User: How can a nanobody grip a site where greasy side chains lie beside charged loops and exposed backbone? The target is profilin from Mortierellaceae.

Target: MTWESQIDELTGTGKVLAAAFYGHKGDILATSPGVTVGPTEVEKLVAAFNDDSDAISNGLYLEGTKFQYINNKDGVLQARDKESKSGMVCVLTKQSILVGFCEDDRIDNCLEAVKKTGDSLRALGK

Starting nanobody: DVQLVESGGGLVQAGGSLGLSCAASGTISRSDTRGWYRQAPGKQREMVATSSDDGTINYADSAKGRFTISRDNAKNTVYLQMNSLKPEDTAVYYCNYDFKLAKFLKLDYWGQGTQVTVSS

Predicted structure:
């Protein structure tokens, strides 16, 4: 198992347009081509798993795009940007944060795929 | 990840026709612009035709009236029918899929290219 192979599986599902794995401090573990998210933005995504009050009040910014926070249920964070019709789903694991991107009206499908990968990694202690 | 596979290139006499196709595999967005571009030796890559998901179609002046772009969303494919080919159409033809999501996501995919050669 490699971080890159997990990206390939996700983007091969038909449910995830792009994905990335970061360490909890924003270090890049693997990304789909064309995905750029800064370390400070990654740390805010990770922090939302502990306390989502800032995400609720201010949204989640990725490279100047503001995603409206939806929820964090069962360890799966969801957010969307209506203007660009983009959805984001995140899962926090022991070693990483997985971020998946989709069309906002298909976020439930993206969630299914991202959660499955996240659960598998958690079961492996990763 | 998304892979694009072009087919249909080859050698054809001036005045002839060729059909190009490009199929995408992997996860694709329903909101996209698909296109054909070409690059002749020593020249910059130029747009030939584009087809957006909203039905908007654009052609380069050099292609207008001779080339037809079409798309099949169920097969994740874009086509270029090239008629009345001229030696000046000789180039490597590339397909491009550009997914319309947030700008920071560079979801712009290119095929490896297919050679079209038009002999006089």
């Amino acid at each position: 198992m490699t971080w890159e192979s997990q990206i390939d599986e996700l983007t091969g599902t038909g449910k995830v347009l792009a994905a990335a794995f970061y360490g909890h401090k924003g270090d890049i573990l693997a990304t789909s081509p064309g995905v750029t998210v800064g370390p400070t933005e990654v740390e805010k995504l990770v922090a939302a798993f502990n306390d989502d009050s800032d995400a609720i009040s201010n949204g989640l910014y990725l490279e100047g795009t503001k995603f409206q926070y939806i929820n964090n249920k069962d360890g799966v964070l969801q957010a969307r940007d209506k203007e660009s019709k983009s959805g984001m789903v995140c899962v926090l694991t022991k070693q990483s944060i997985l971020v998946g991107f989709c069309e906002d009206d298909r976020i439930d499908n993206c969630l299914e795929a991202v959660k499955k990968t996240g659960d598998s990694l958690r079961a492996l202690g990763k | 990840d998304v892979q694009l596979v072009e087919s249909g290139g080859g050698l054809v006499q001036a005045g002839g026709s060729l059909g190009l196709s490009c199929a995408a595999s992997g996860t694709i967005s329903r909101s996209d612009t698909r296109g054909w571009y070409r690059q002749a030796p020593g020249k910059q890559r130029e747009m030939v035709a584009t087809s957006s998901d909203d039905g908007t179609i654009n052609y380069a002046d050099s292609a207008k009236g001779r080339f037809t772009i079409s798309r099949d969303n169920a097969k994740n494919t874009v086509y270029l029918q090239m008629n009345s080919l001229k030696p000046e159409d000789t180039a490597v033809y590339y397909c491009n899929y550009d997914f319309k999501l947030a700008k920071f996501l560079k979801l712009d995919y290119w095929g490896q290219g297919t050679q079209v050669t038009v002999s006089s």

Expert: It has to cover the greasy surface while giving any buried polar groups a partner. Here the binder's CDR1 loop lies near target Leu17 and the acidic stretch from Glu103 to Asp105, while CDR3 reaches target Val35, Leu62 and Phe101. Numbering is sequential along each chain, not by an antibody scheme. Every structure and outcome is computed, and none comes from measurement. The best design so far is the reference, initially this starting nanobody.

User: Does F104L/L105F/K106R/Y109R sacrifice binding strength?

Expert: Yes, predicted strength falls sharply. In the reference, binder Phe104 and Leu105 share target Phe101, Lys106 bonds backbone to backbone with target Gly34, and Tyr109 grazes target Leu17. The variant has no reliable pose. Swapping the ring and the branched chain may spoil their fit, though no mutation is isolated.

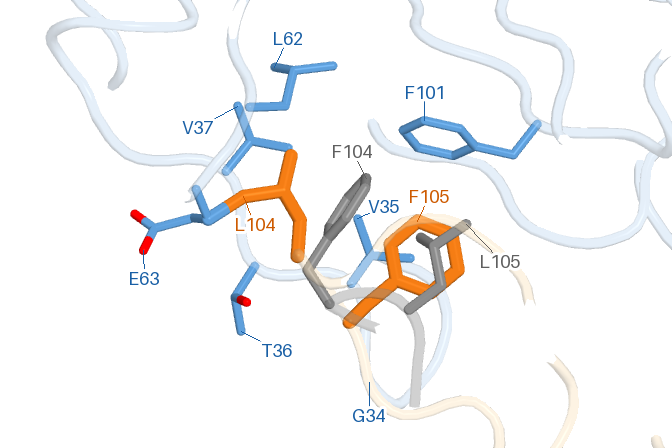
F104L and L105F near target Val35, Leu62 and Phe101, with old side chains gray, new ones orange and target residues blue. Throughout, dashed lines are the polar contacts of just the one model drawn; the discussion ignores those that don't recur across predictions.

User: Does T27E bind more tightly or more loosely than the reference?

Expert: More loosely, by prediction. Binder Thr27 hydrogen-bonds to the backbone of target Thr11 and Gly14. Glutamate's placement is uncertain, but its side chain cannot donate such bonds, which may explain the loss.

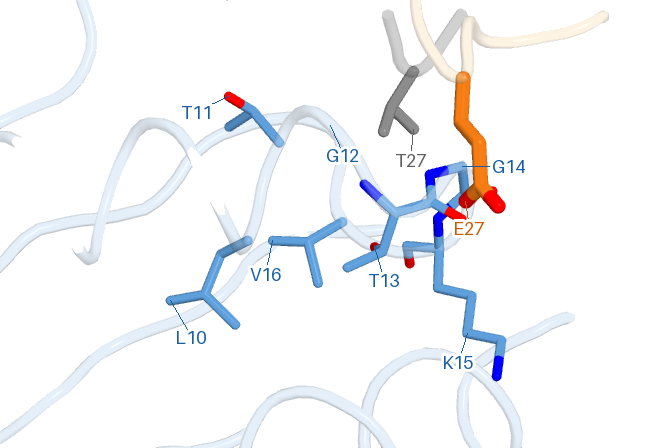
T27E overlaid on the reference pose, by target Thr11 and Gly14.

User: Is the binder improved by I28W/S29F/S31Y/Y109M?

Expert: It appears not; predicted binding worsens greatly. Binder Ser29 and Ser31 hydrogen-bond to target Glu103, while Ile28 and Tyr109 skim target Leu17. No dependable pose emerges, and the added rings may crowd CDR1.

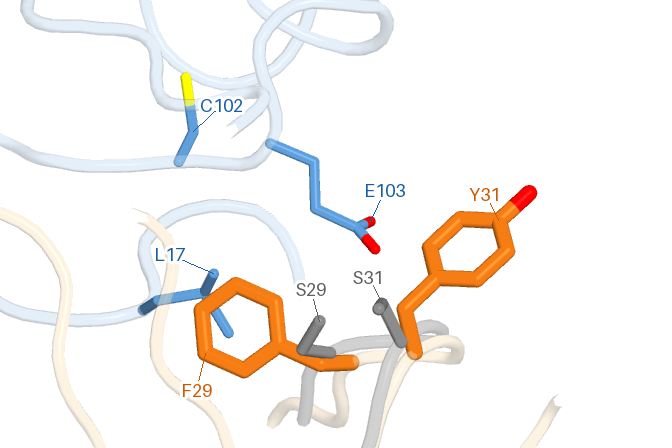
S29F and S31Y overlaid on the reference pose, by target Leu17 and Glu103.

User: Characterise the binding outcome of T27W.

Expert: Impaired binding is predicted. Binder Thr27 nestles against target Gly14, Val16 and Leu17. Tryptophan finds no settled placement, and with T27E this suggests a corner suited to a compact hydrogen-bond donor.

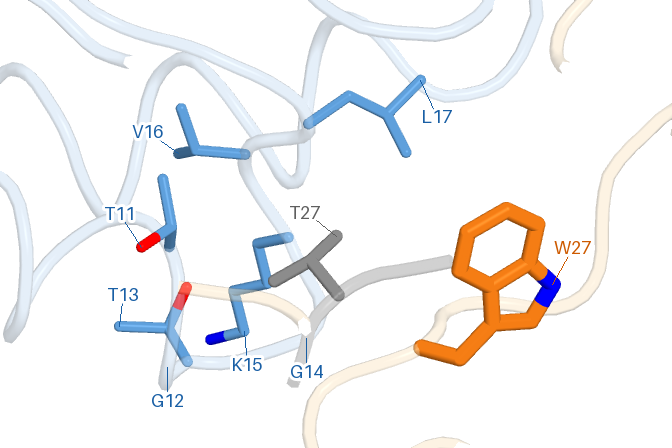
T27W overlaid on the reference pose, by target Gly14, Val16 and Leu17.

User: Does F104Y hold the target more tightly?

Expert: Seemingly not; its modelled grip loosens greatly. Binder Phe104 sits among target Leu62, Glu63, Thr65, Phe67 and Phe101. The new pose is uncertain, but only a hydroxyl is added, so the ring's tip may lie where that group lacks a partner.

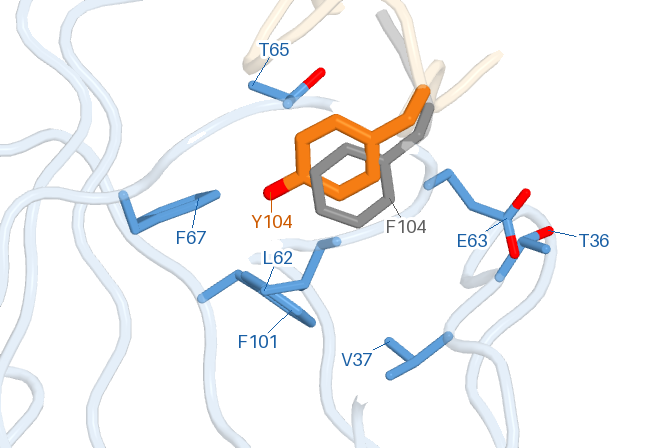
F104Y among target Leu62, Phe67 and Phe101.

User: Does L101A cost binding strength?

Expert: Yes, predicted strength drops. Binder Leu101 rests against target Leu17, Ser86 and Glu103. Alanine yields no trustworthy pose and is probably too short to cover that surface.

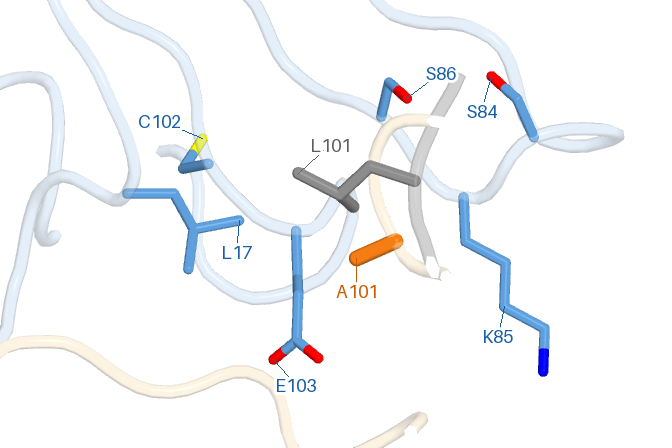
L101A beside target Leu17, Ser86 and Glu103.

User: Is binding tighter or looser with G26K/F104Q/L105V/K106N?

Expert: Much looser in the prediction, with no clear pose. Binder Gly26 has no steady contact and Lys106 bonds through its backbone. The likelier cause is replacing Phe104 and Leu105, which cover target Phe101, with a polar and a shorter side chain.

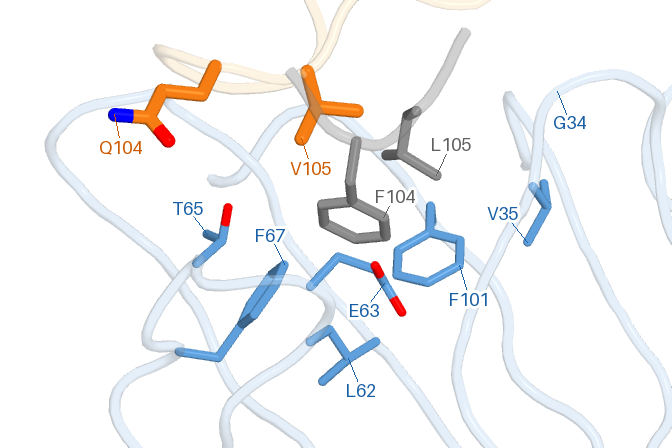
F104Q and L105V overlaid on the reference pose, by target Val35 and Phe101.

User: Does T27N/S29T/K103G/F104W improve the binder?

Expert: It appears so; predicted binding improves, and this becomes the reference. Binder Trp104 trades the phenylalanine's contacts with target Thr65 and Phe67 for Val35 and Val37, and hydrogen-bonds to the backbone of target Leu62. Indole offers a broad greasy face plus an NH donor, which plausibly suits this pocket.

Binder Thr29 keeps a hydrogen bond to target Glu103 and adds one through its backbone, while Gly103 brushes target Ser84. Binder Asn27 loses threonine's bonds, and Lys106 its bond to target Gly34. No mutation can be credited alone.

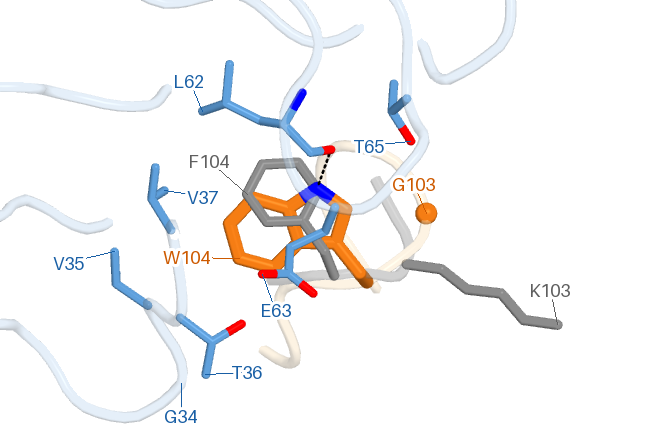
F104W and K103G near target Val35, Val37 and Leu62.

User: What is the outcome of T29I/R30H/W104D/L105V?

Expert: Severely impaired binding is predicted, without a credible pose. Binder Thr29 loses the hydroxyl that bonds to target Glu103, and Arg30 the charge that pairs with it. Asp104 would bring a negative charge into the tryptophan's greasy pocket, with a shortened Val105 next door. Any of these could contribute.

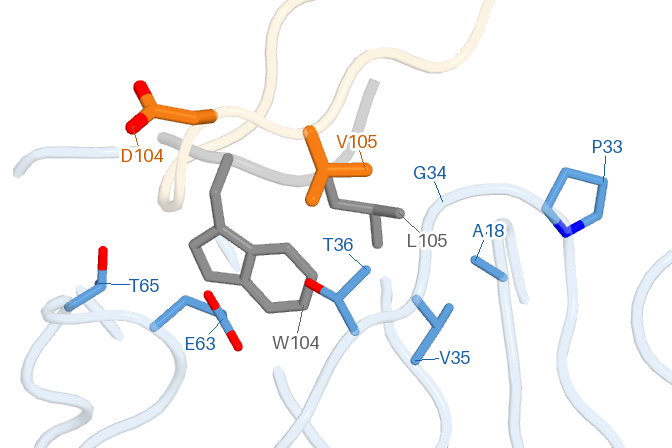
W104D and L105V overlaid on the reference pose, by target Val35 and Glu63.

User: Does L101K/W104R/L107N/Y109Q grip more tightly?

Expert: Seemingly not; the computed grip is far weaker and the pose unresolved. Binder Leu101 and Leu107 lean on target Leu17, Tyr109 just reaches it, and Trp104 fills its pocket. Charged and polar replacements probably cover these greasy surfaces poorly.

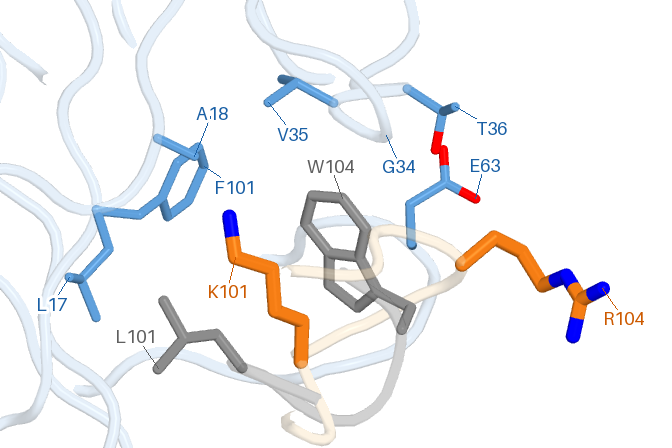
W104R and L101K overlaid on the reference pose, by target Leu17, Val35 and Phe101.

User: Does T29A/S31R/D32N/R34M sacrifice strength?

Expert: No, predicted strength improves, making this the reference. Binder Ser31 had no steady contact, whereas Arg31 forms salt bridges with target Glu103, Asp104 and Asp105 and bonds to the backbone of target Lys85. A long, positive side chain suits that acidic loop.

Binder Ala29 gives up threonine's hydrogen bonds but still touches target Glu103, and positions 32 and 34 make no steady contact either way. The pose also shifts, letting binder Asn27 bond to the backbone of target Thr11 and Val16, so arginine's share of the gain is uncertain.

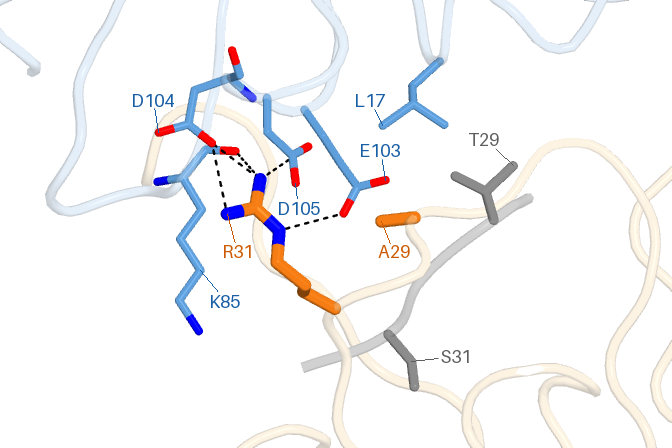
S31R and T29A near target Glu103, Asp104 and Asp105, with the old binder laid onto the new pose.

User: Does N27D/K100P/L101Y/G103M bind more tightly or more loosely?

Expert: Far more loosely, as modelled, and its placement is doubtful. Aspartate lacks the amide donor that binder Asn27 offers the target backbone, and tyrosine changes Leu101's fit against target Leu17. Binder Lys100 and Gly103 make only glancing contact, but replacing them could reshape CDR3.

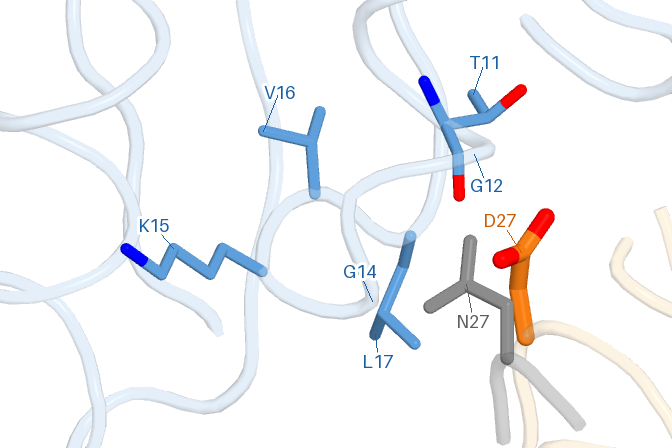
N27D beside target Thr11, Val16 and Leu17.

User: Is the binder improved by D54G?

Expert: It appears not; predicted binding worsens. Binder position 54, in CDR2, has no steady target contact with either residue. Elsewhere, binder Ala29 gains target Leu17 and Ala102 loses target Phe101, which does not clearly explain the result.

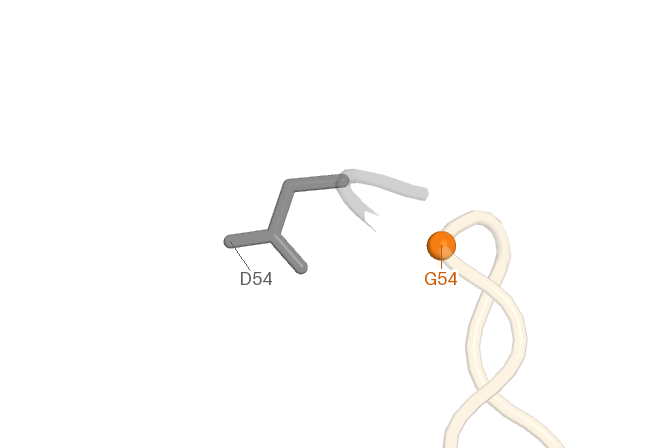
D54G, with no target residue close enough to draw.

User: Characterise the outcome of F99V.

Expert: Improved binding is predicted, and this becomes the reference. Binder Phe99 lay against target Lys85, while Val99 has no steady contact. Binder Leu105 gains target Val35 and Phe101, and Ala29 gains target Leu17, although binder Leu101 and Ala102 leave target Phe101. The benefit seems indirect, perhaps because a smaller residue lets the loops resettle.

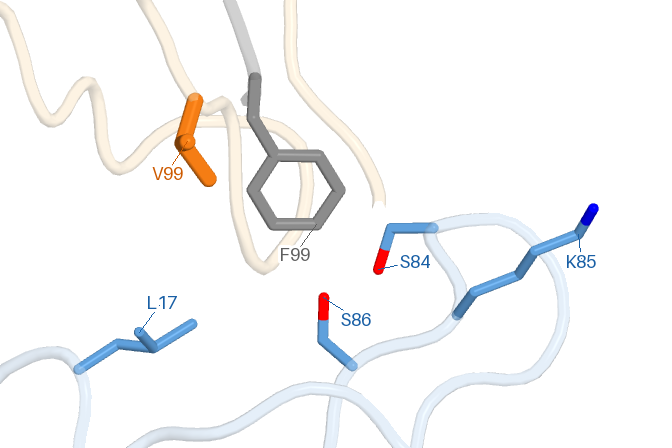
F99V near target Leu17 and Lys85.

User: Does K100Q hold on more tightly?

Expert: Seemingly not; its predicted grip stays similar. Neither lysine nor glutamine at binder position 100 steadily touches the target, so this charge seems to matter little. The reference keeps Lys100.

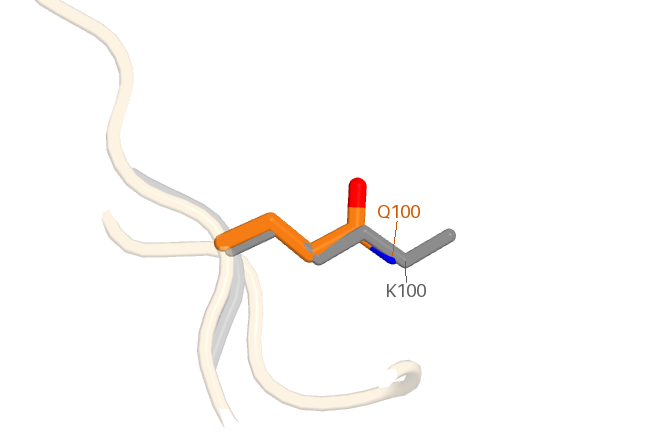
K100Q, with no target residue near enough to show.

User: Does N27T/A29S/R31S/W104F give up binding strength?

Expert: Yes, a great deal by prediction. Restoring these starting residues removes binder Arg31's salt bridges, position 27's bond to target Val16, and Trp104's contacts with target Val35, Val37 and the Leu62 backbone. Binder Ser29 keeps target Leu17 but loses Glu103. This supports the replaced residues as a group, without separating them.

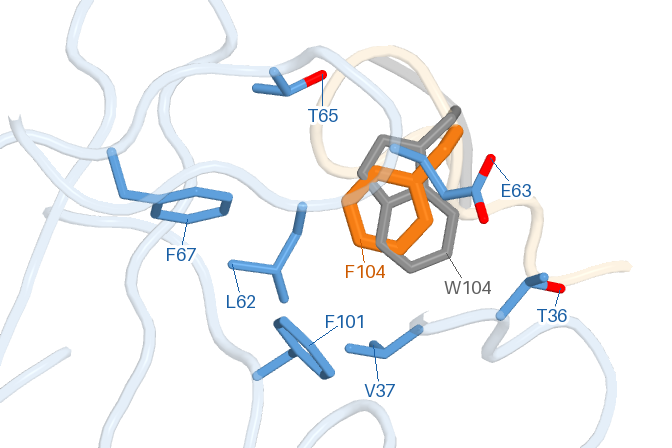
W104F among target Val37, Leu62, Phe67 and Phe101.

User: Is G103L a tighter or a looser binder?

Expert: Much looser, according to the prediction. Binder Leu103 only grazes target Thr65, as glycine did. Neighbouring binder Ala102 loses its backbone bonds to target Thr65 and Ser86, while Leu101 makes new ones to target Ser84 and Ser86. Glycine may permit a turn that leucine distorts.

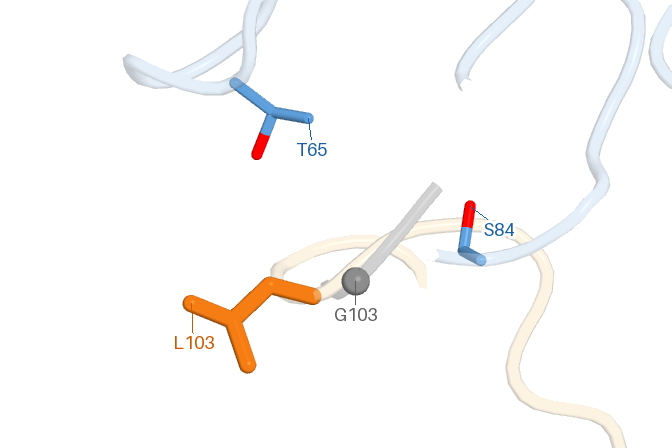
G103L beside target Thr65 and Ser84.

User: Does N27Y/L101M/A102V/L105Y improve the binder?

Expert: It appears not; predicted binding worsens greatly, and no pose is convincing. Binder Asn27 loses its bonding amide, and Leu101 its branched shape against target Leu17. Ala102, against target Phe67, and Leu105, against target Val35 and Phe101, both grow. Crowding is plausible, but the cause is not isolated.

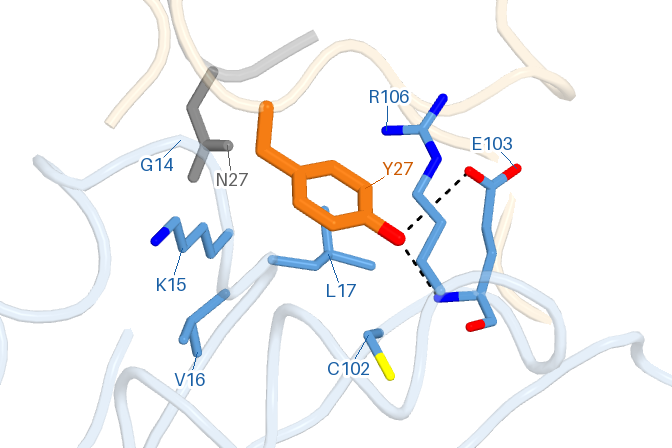
N27Y near target Gly14, Val16 and Leu17.

User: Which design is best overall, and what does this target want?

Expert: The best is the reference established by F99V. Relative to the start it carries T27N/S29A/S31R/D32N/R34M/F99V/K103G/F104W, and it is predicted to bind far better, with a confidently modelled interface.

Final nanobody: DVQLVESGGGLVQAGGSLGLSCAASGNIARRNTMGWYRQAPGKQREMVATSSDDGTINYADSAKGRFTISRDNAKNTVYLQMNSLKPEDTAVYYCNYDVKLAGWLKLDYWGQGTQVTVSS

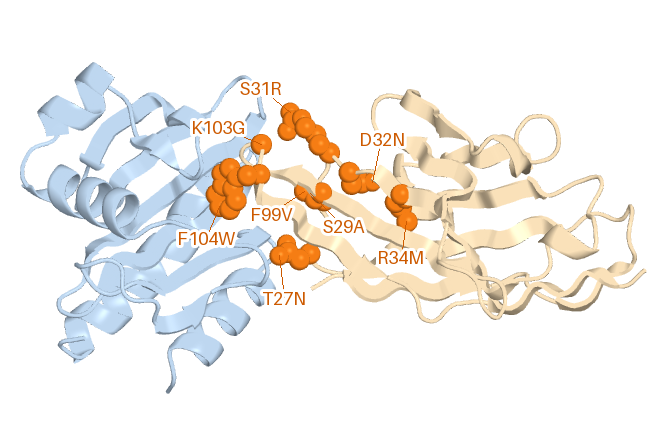
The final complex, with the target pale blue, the binder pale orange and side chains that differ from the start as orange spheres.

In the binder's CDR3, the predictions favor Trp104 in the pocket lined by target Val35, Val37, Leu62 and Phe101, with Leu105 alongside and Leu101 and Leu107 covering target Leu17. Binder Ala102 and Gly103 keep the turn compact, with backbone bonds to target Thr65 and Ser86, and valine is preferred to phenylalanine at 99.

In CDR1, they favor a compact donor such as Asn27 facing the target backbone, a small residue at 29, and Arg30 and Arg31 against the target's acidic loop. Several of these preferences rest on grouped mutations.

They disfavor glutamate or tryptophan at binder position 27, glycine at 54, alanine at 101, leucine at 103 and tyrosine at 104. Less directly, they argue against charged side chains on the target's greasy surfaces.